The target is phage protein Gp19/Gp15/Gp42.

Target sequence: MSDSEEDPLTDRLAKLAGTLDVDDRPELSSMLETARAYLKPHVTGHEIPTPVMDDVVLTVGLDLWQAKDARNGIVGLTVDGVEPFRISTDPLRAAWPKLRALGIPAGMGVA

Starting binder sequence: SNYAKMTEKEAIAVAEWNLKAVKVADSIEDAKAALKTFGVNVREGIIPKEVLEKLLKDILEDPELKEKYSYEERVELIKIAREIAKQ

In silico complex, binder last:
Amino acid sequence: MSDSEEDPLTDRLAKLAGTLDVDDRPELSSMLETARAYLKPHVTGHEIPTPVMDDVVLTVGLDLWQAKDARNGIVGLTVDGVEPFRISTDPLRAAWPKLRALGIPAGMGVA
Amino acid sequence: SNYAKMTEKEAIAVAEWNLKAVKVADSIEDAKAALKTFGVNVREGIIPKEVLEKLLKDILEDPELKEKYSYEERVELIKIAREIAKQ
């Protein structure tokens, strides 16, 4: 866990993302752990069945993985320590419909 | 790695939740994203194909989705889940 064990959903994310390259597994696992961290404030205190929670984690993890590819295509925008340009600002965008379906207030709002 | 498969009751609950997520999605692209992971669960044998087919039928026939999306758009949603489940 803090010992860098692979996320148990890594195989499923790899297949959903269309990559079976074993060299991708650490980053896929990292995306899943990041997804869990982003979700934690929203799911804490809600009783969510494990299969449903796994589905939400995979949804966010896939979006993070795909957003990484978009960021990599903008390498030339990083100058003098300025943070890389980001294509999407909401890492939970793909999950909001699923969170709303669980009765969790949507953060994607009308802003 | 021998992950526990869903019981039939759990699989049906996830399918019903995914239908609700498709219904509340703000765009067809978000609705498609909600279905992609369901397709993976079916492909991996965690959710039975019969539960997938029930979900897809519900997507075509749901009155709220009929108001929100054309027939062609609902077929598009169905295709995404089926294509992933076949992989």

All structures and binding outcomes described here are computed predictions, not measurements.

## Trial 1

The starting binder has no reliable pose, so its contacts are unknown. How does binding shift, if at all, with the binder mutations V24W, N41Y, R43E and I46Y?

Predicted binding shifts downward, and the start remains the current lead. The variant cannot be placed reliably either, so no contacts explain the drop.

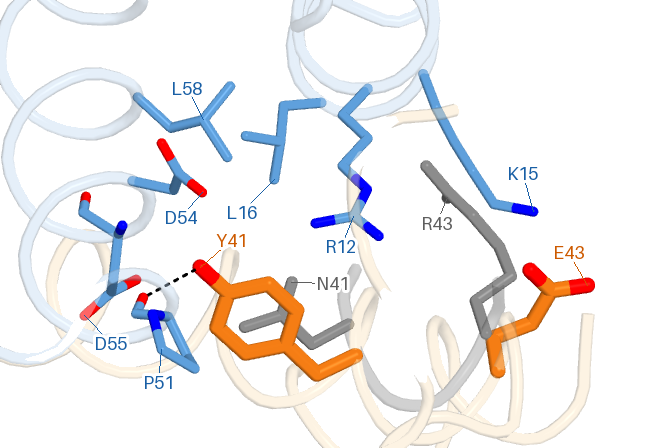
N41Y and R43E with target R12, L16 and D55, showing old side chains in gray, new ones in orange and target residues in blue. In every panel, a dashed line is a polar contact in that particular model; the text goes by what most predictions agree on, which may be fewer bonds.

## Trial 2

D30V, T37K, F38L and E44W all change helix 2. Is this variant a stronger binder?

No, it is predicted to be weaker, and its position on the target stays uncertain.

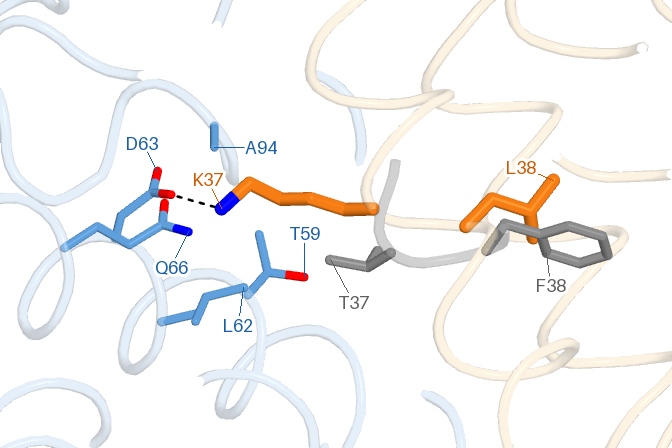
T37K and F38L with target T59, L62 and D63, the old binder overlaid on the new pose.

## Trial 3

Do E10F, in helix 1, and A25R, in a loop, affect binding?

They seem to: modelled binding weakens. Again there is no dependable structure to interpret.

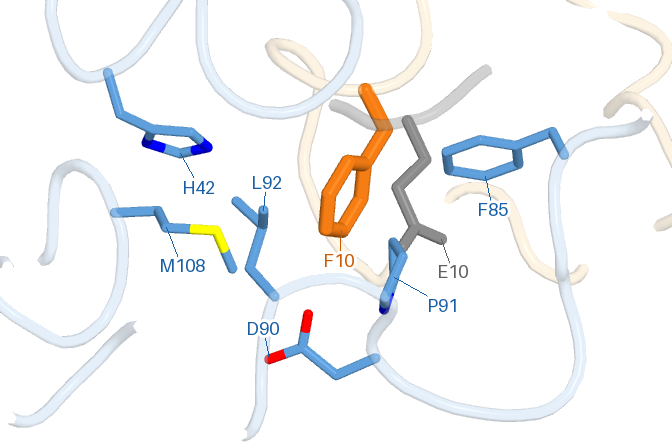
E10F with target H42, F85 and L92, the old binder overlaid on the new pose.

## Trial 4

Which way, if any, does binding move with V14M and A21E in helix 1, plus F38R and R43L in helix 2?

The prediction moves downward, with the pose still unresolved. None of the mutations so far is kept.

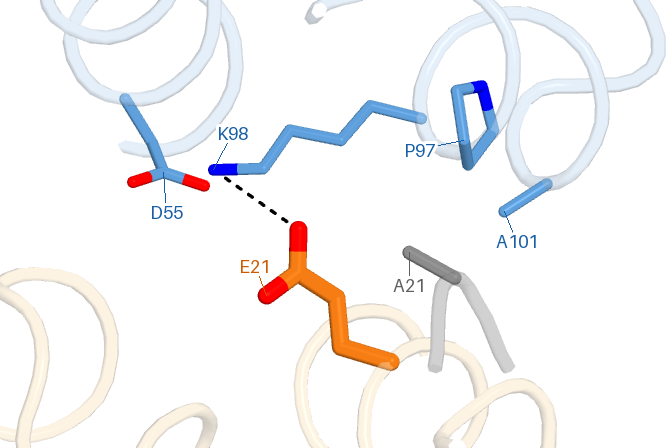
A21E with target P97, K98 and A101.

## Trial 5

Do W17F in helix 1, T37M and N41Y in helix 2, and the loop mutation I46E make a stronger binder?

Yes, it is predicted to be far stronger, and it becomes the current lead. In a now credible pose, binder F17 nestles among target V52, V56, K98, A101 and L102, while M37 lies against target L58, T59 and L62. Binder Y41 rests on target L16 and D55, hydrogen bonding to the latter, and E46 forms a salt bridge with target R12. Covering these largely nonpolar surfaces probably helps, but no mutation earns the credit alone. N41Y was also present in trial 1, which lost ground.

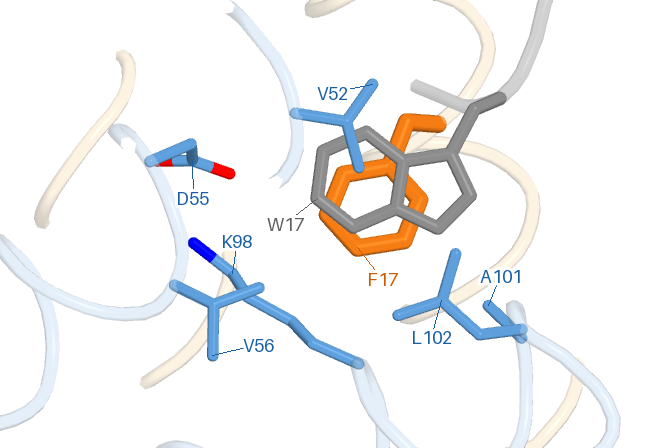
W17F with target V52, V56, K98, A101 and L102.

## Trial 6

Binder M6 grazes target R12, and K20 hydrogen bonds to the backbone of target A101. Binder V40 and Y41 share target L16, with Y41 also bonded to target D55. Do M6Y, K20Y, V40Y and Y41D affect binding?

Apparently so: predicted binding weakens greatly. Binder Y6 gains a hydrogen bond to target R12 and Y40 still meets target L16, but Y20 lacks the backbone bond. Binder D41 takes over E46's salt bridge and sits near target D55, where charge repulsion may compound the loss of the ring.

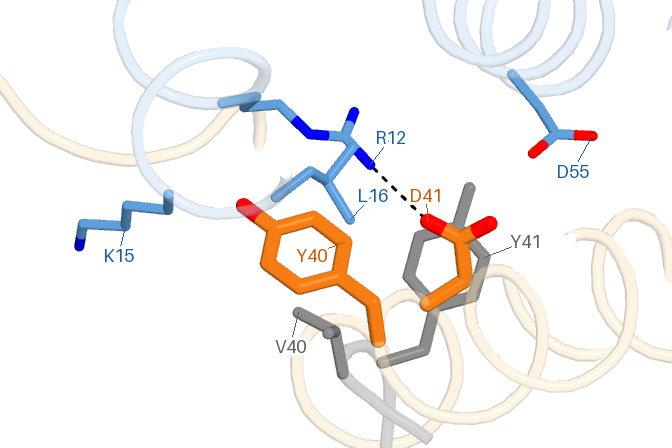
Y41D and V40Y with target R12, L16 and D55, the old binder overlaid on the new pose.

## Trial 7

Binder Y3, in a loop, hydrogen bonds to target K15, and F17 fills the patch around target V56 and L102. Is the Y3G, F17P variant stronger?

No, it is computed to be far weaker. Binder G3 makes no lasting contact, and P17 reaches only target V52 and L102. Proline offers less surface than phenylalanine and may also distort helix 1.

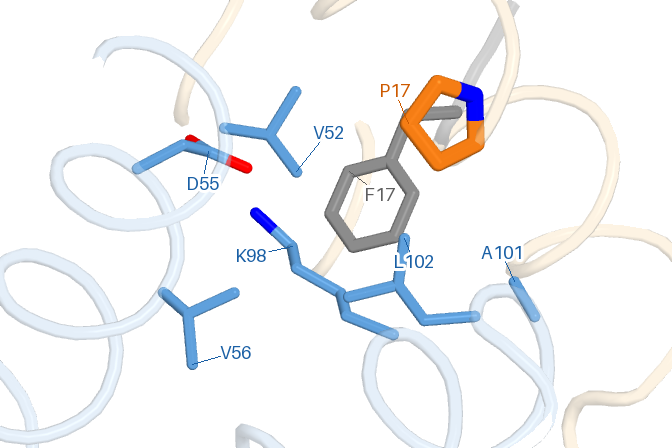
F17P with target V52, V56 and L102.

## Trial 8

Binder K20 and Y41 hydrogen bond to target A101 and D55, respectively. How, if at all, do K20A and Y41V shift binding?

Predicted binding falls steeply. Both bonds vanish and the binder repositions, with V41 against target P51 and D55. The likely cost is that neither short, nonpolar side chain can supply the former reach or bonding.

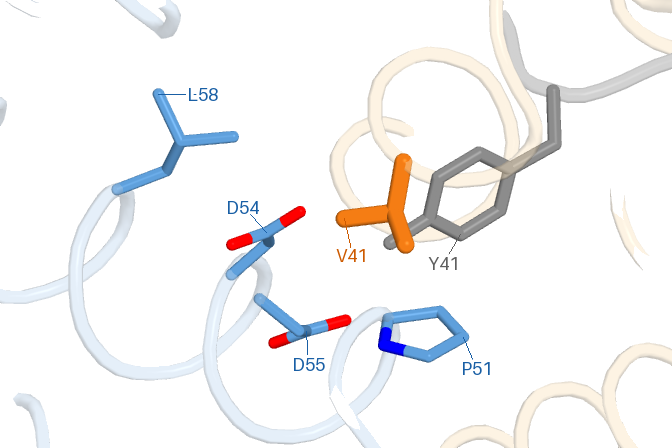
Y41V with target P51, D55 and L58, the old binder overlaid on the new pose.

## Trial 9

Binder F17 occupies the target's V56 patch, M37 meets target L58, T59 and L62, and E46 pairs with target R12. Binder G39, in helix 2, has no regular partner. Do F17L, M37F, G39A and E46I give a stronger binder?

No, the prediction is weaker, and the pose moves. Binder L17 loses target V56 and A101, F37 adds target L16, A39 stays unengaged, and I46 only brushes target R12. Poorer filling at position 17 could contribute, though its effect is not isolated.

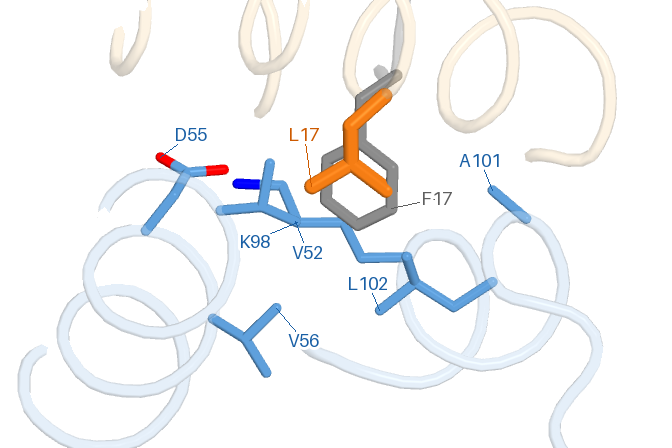
F17L with target V52, V56, A101 and L102.

## Trial 10

Binder A34, in helix 2, scarcely reaches target P97 and K98, while E46 holds its salt bridge to target R12. Do A34Q and E46I affect binding?

They seem to: predicted binding improves, making this the current lead. Binder Q34 rests on target P97, and I46 lies along target R12 and K15. Binder M37 and Y41 add target L16 and L58, respectively, although N18 and K20 lose hydrogen bonds to target K98 and A101.

Arginine and lysine have hydrocarbon stems, so added packing may outweigh the lost salt bridge. E46I also appeared in trial 9, which suggests that any benefit depends on the accompanying mutations.

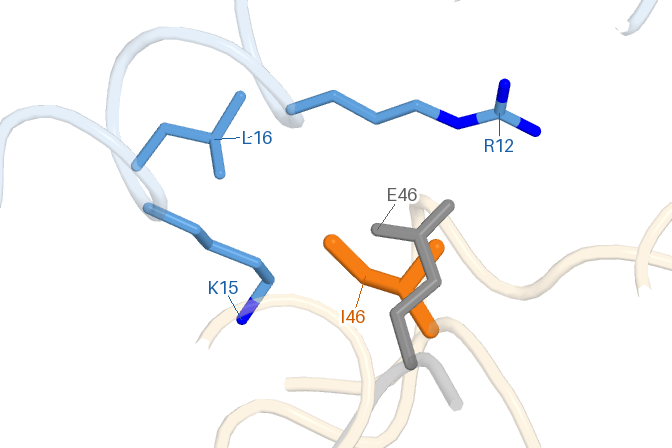
E46I with target R12, K15 and L16.

## Trial 11

Binder N2, in a loop, has no stable contact, whereas Y41 now touches target L16, D55 and L58. Where does binding go with N2S and Y41N?

It is predicted to go down. Binder S2 remains free, and N41 trades the tyrosine's contacts for a hydrogen bond to target R12, probably a poor substitute for the ring's packing and its bond to target D55.

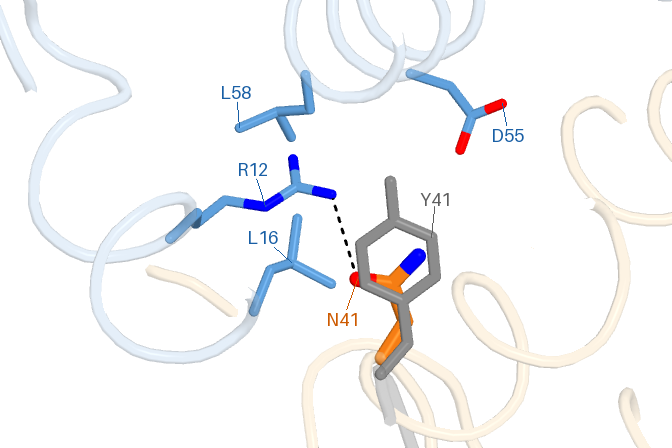
Y41N with target R12, L16, D55 and L58.

## Trial 12

The binder's loop residues M6 and I46 both lean on target R12, and I46 also on target K15. Is the M6V, I46V variant stronger?

No, it is expected to bind more weakly. Each valine merely skims target R12. The chemistry is still nonpolar, so shorter reach is the likely problem.

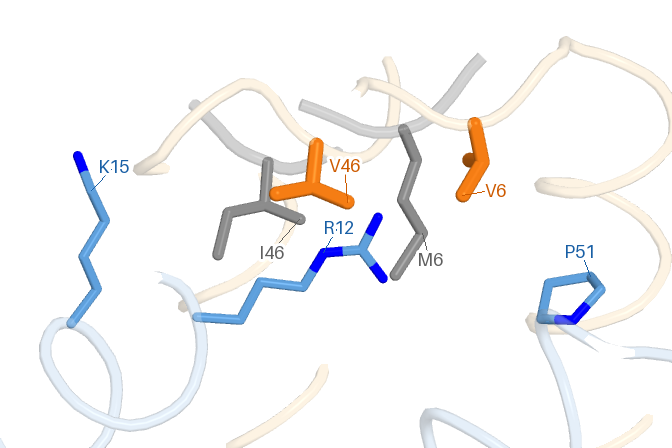
I46V and M6V with target R12, K15 and P51.

## Trial 13

On helix 1, binder V14 meets target P51 and D55, beside F17 in the target's V56 patch. Do V14R and F17Y change binding?

They appear to: computed binding weakens drastically, and no trustworthy pose remains to show why. A long charged side chain and an extra hydroxyl may fit this surface poorly, but either could be responsible.

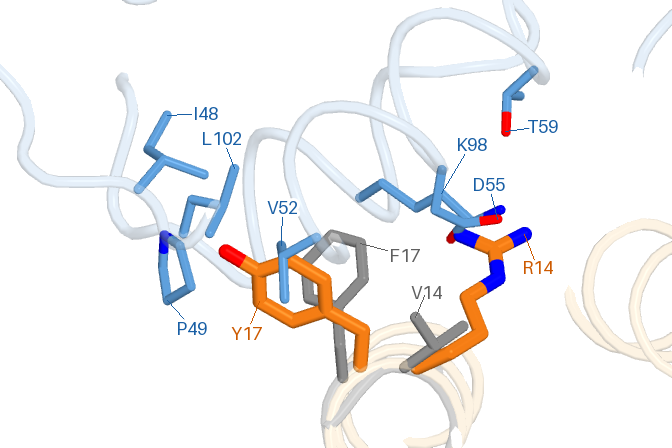
F17Y and V14R with target V52, D55, K98 and L102, the variant overlaid on the earlier design's pose.

## Trial 14

Binder R43, in helix 2, only grazes target K15, while I46 covers target R12 and K15. How does binding respond to R43E and I46T?

Modelled binding drops sharply. Binder E43 gains a salt bridge to target K15, but T46 loses steady contact, and V24 no longer nestles against target R100 and A101. The new charge pair apparently cannot repay the lost packing.

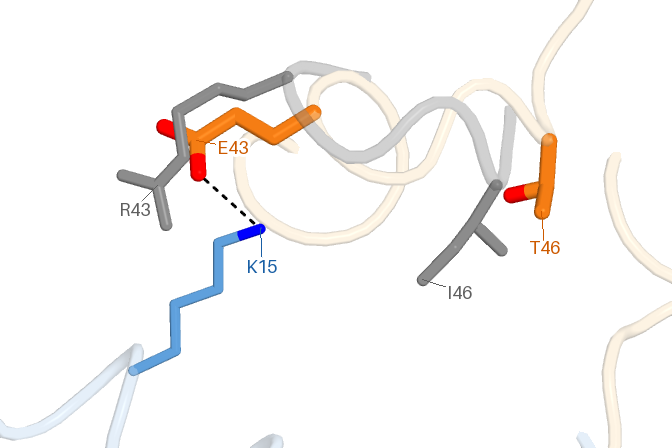
I46T and R43E with target K15, the old binder overlaid on the new pose.

## Trial 15

Binder A4, in a loop, touches target K15, and A21, in helix 1, sits against target P97 and K98. Do A4S and A21S strengthen binding?

No, predicted binding is much weaker. The pose changes, with binder S4 hydrogen bonding to target T44 and S21 losing its hold. Even a small hydroxyl may be unwelcome where a methyl group fitted closely.

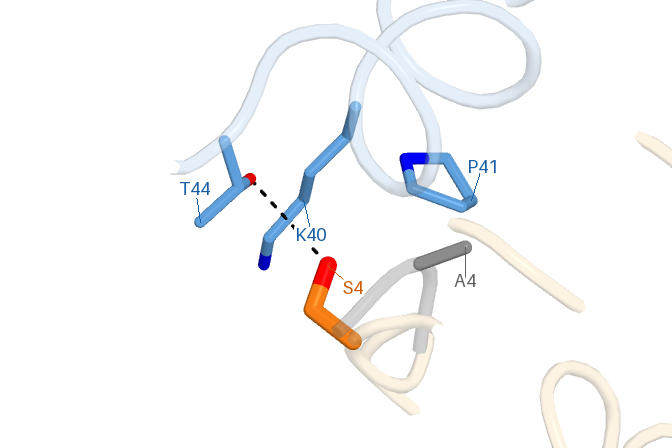
A4S with target K40, P41 and T44, the old binder overlaid on the new pose.

## Trial 16

Binder A4 meets target K15, V14 meets target P51 and D55, and V24, in helix 1, meets target P97, R100 and A101. Binder R82, in helix 5, has no consistent contact. Do A4D, V14Y, V24E and R82F affect binding?

It seems so: predicted binding weakens greatly. Binder Y14 hydrogen bonds to target D55 and E24 adds a salt bridge to target R100, while D4 and F82 are unengaged. Displaced neighbours may explain the loss, as binder E10 leaves target P51, F17 leaves target V56, and N18 loses its bond to target D55.

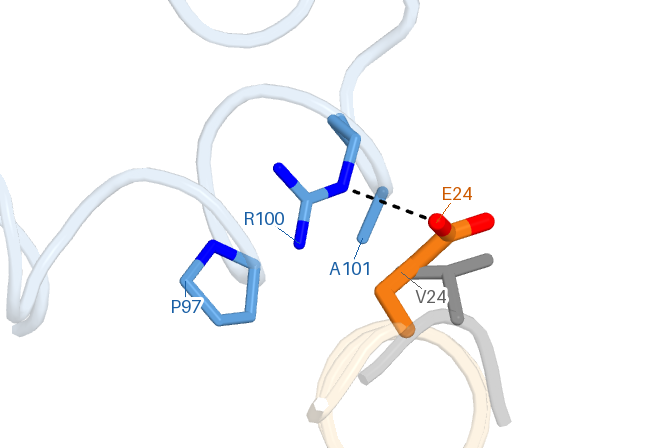
V24E with target P97, R100 and A101.

## Trial 17

In the binder's loops, M6 touches target R12 and D26 pairs with target R100. In helix 2, M37 covers target L16, L58 and T59, and E44 touches target K15. How does binding shift with M6E, D26E, M37S and E44T?

It shifts downward in the prediction. Binder E26 and T44 retain their partners, but E6 and S37 make no lasting contacts, pointing to lost methionine packing as a likely cause.

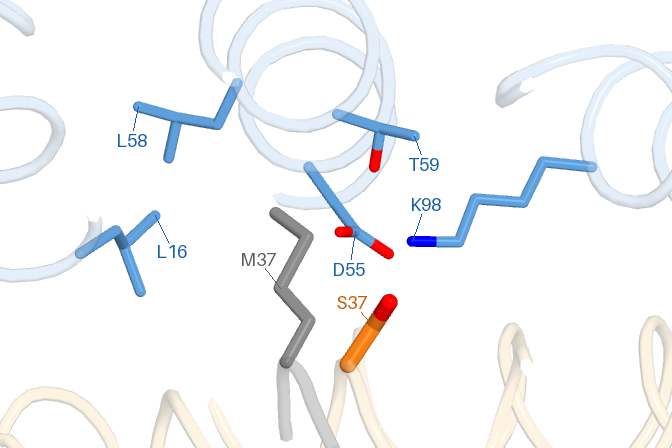
M37S with target L16, L58 and T59.

## Trial 18

Binder A13, in helix 1, brushes target P51 and V52, and F17 fills the target's V56 patch. Binder E44 and I46 share target K15, with I46 also on target R12. Is the A13W, F17M, E44D, I46E variant stronger?

No, it is predicted to be far weaker. Binder W13 reaches target P49, D44 keeps target K15, and E46 regains its salt bridge, but M17 misses target V56 and A101. As with leucine and proline, incomplete filling at position 17 may contribute.

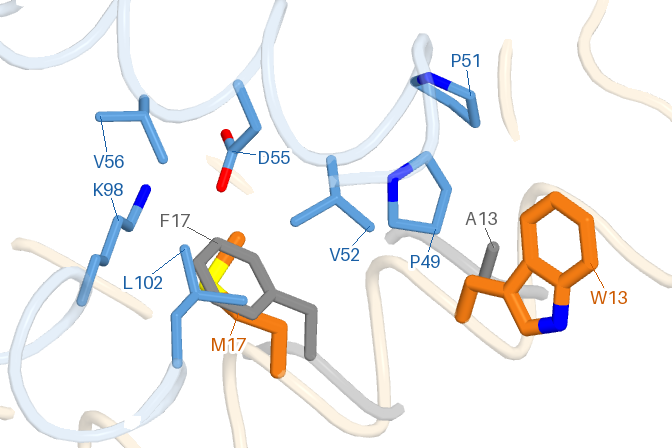
F17M and A13W with target P49, V52, V56 and L102.

## The resulting design

The best design overall comes from trial 10 and is predicted to bind far better than the start, with a confidently modelled interface. It carries W17F, A34Q, T37M and N41Y, with position 46 back to isoleucine.

Final binder sequence: SNYAKMTEKEAIAVAEFNLKAVKVADSIEDAKAQLKMFGVYVREGIIPKEVLEKLLKDILEDPELKEKYSYEERVELIKIAREIAKQ

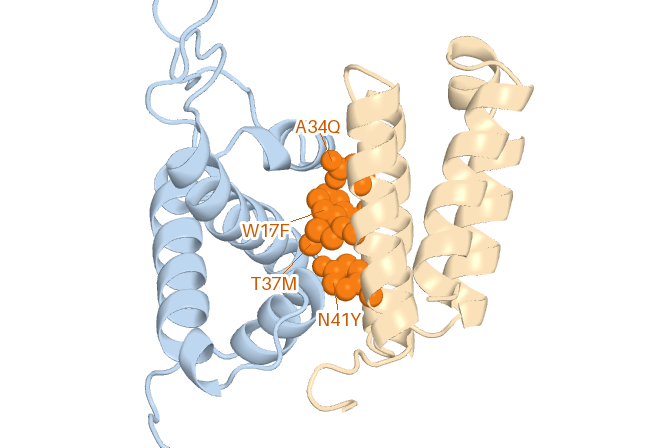
The whole final complex, with the target pale blue, the binder pale orange and side chains that differ from the start as orange spheres.

On binder helix 1, the predictions favor phenylalanine at 17, against target V52, V56, K98, A101 and L102, flanked by compact nonpolar V14, A21 and V24. On helix 2, they favor methionine at 37 across target L16, L58 and T59, tyrosine at 41 to pack and hydrogen bond with target D55, and glutamine at 34 against target P97. In the loops, they favor nonpolar side chains with enough reach, M6 for target R12 and I46 for target R12 and K15. Binder N18 and D26 add polar links to target D55 and R100, respectively.

Because the mutations came in groups, each preference is an inference. Together, the predictions argue against shortening the main packing side chains, making the small nonpolar ones polar, placing a negative charge beside target D55, or giving up close packing to gain a salt bridge.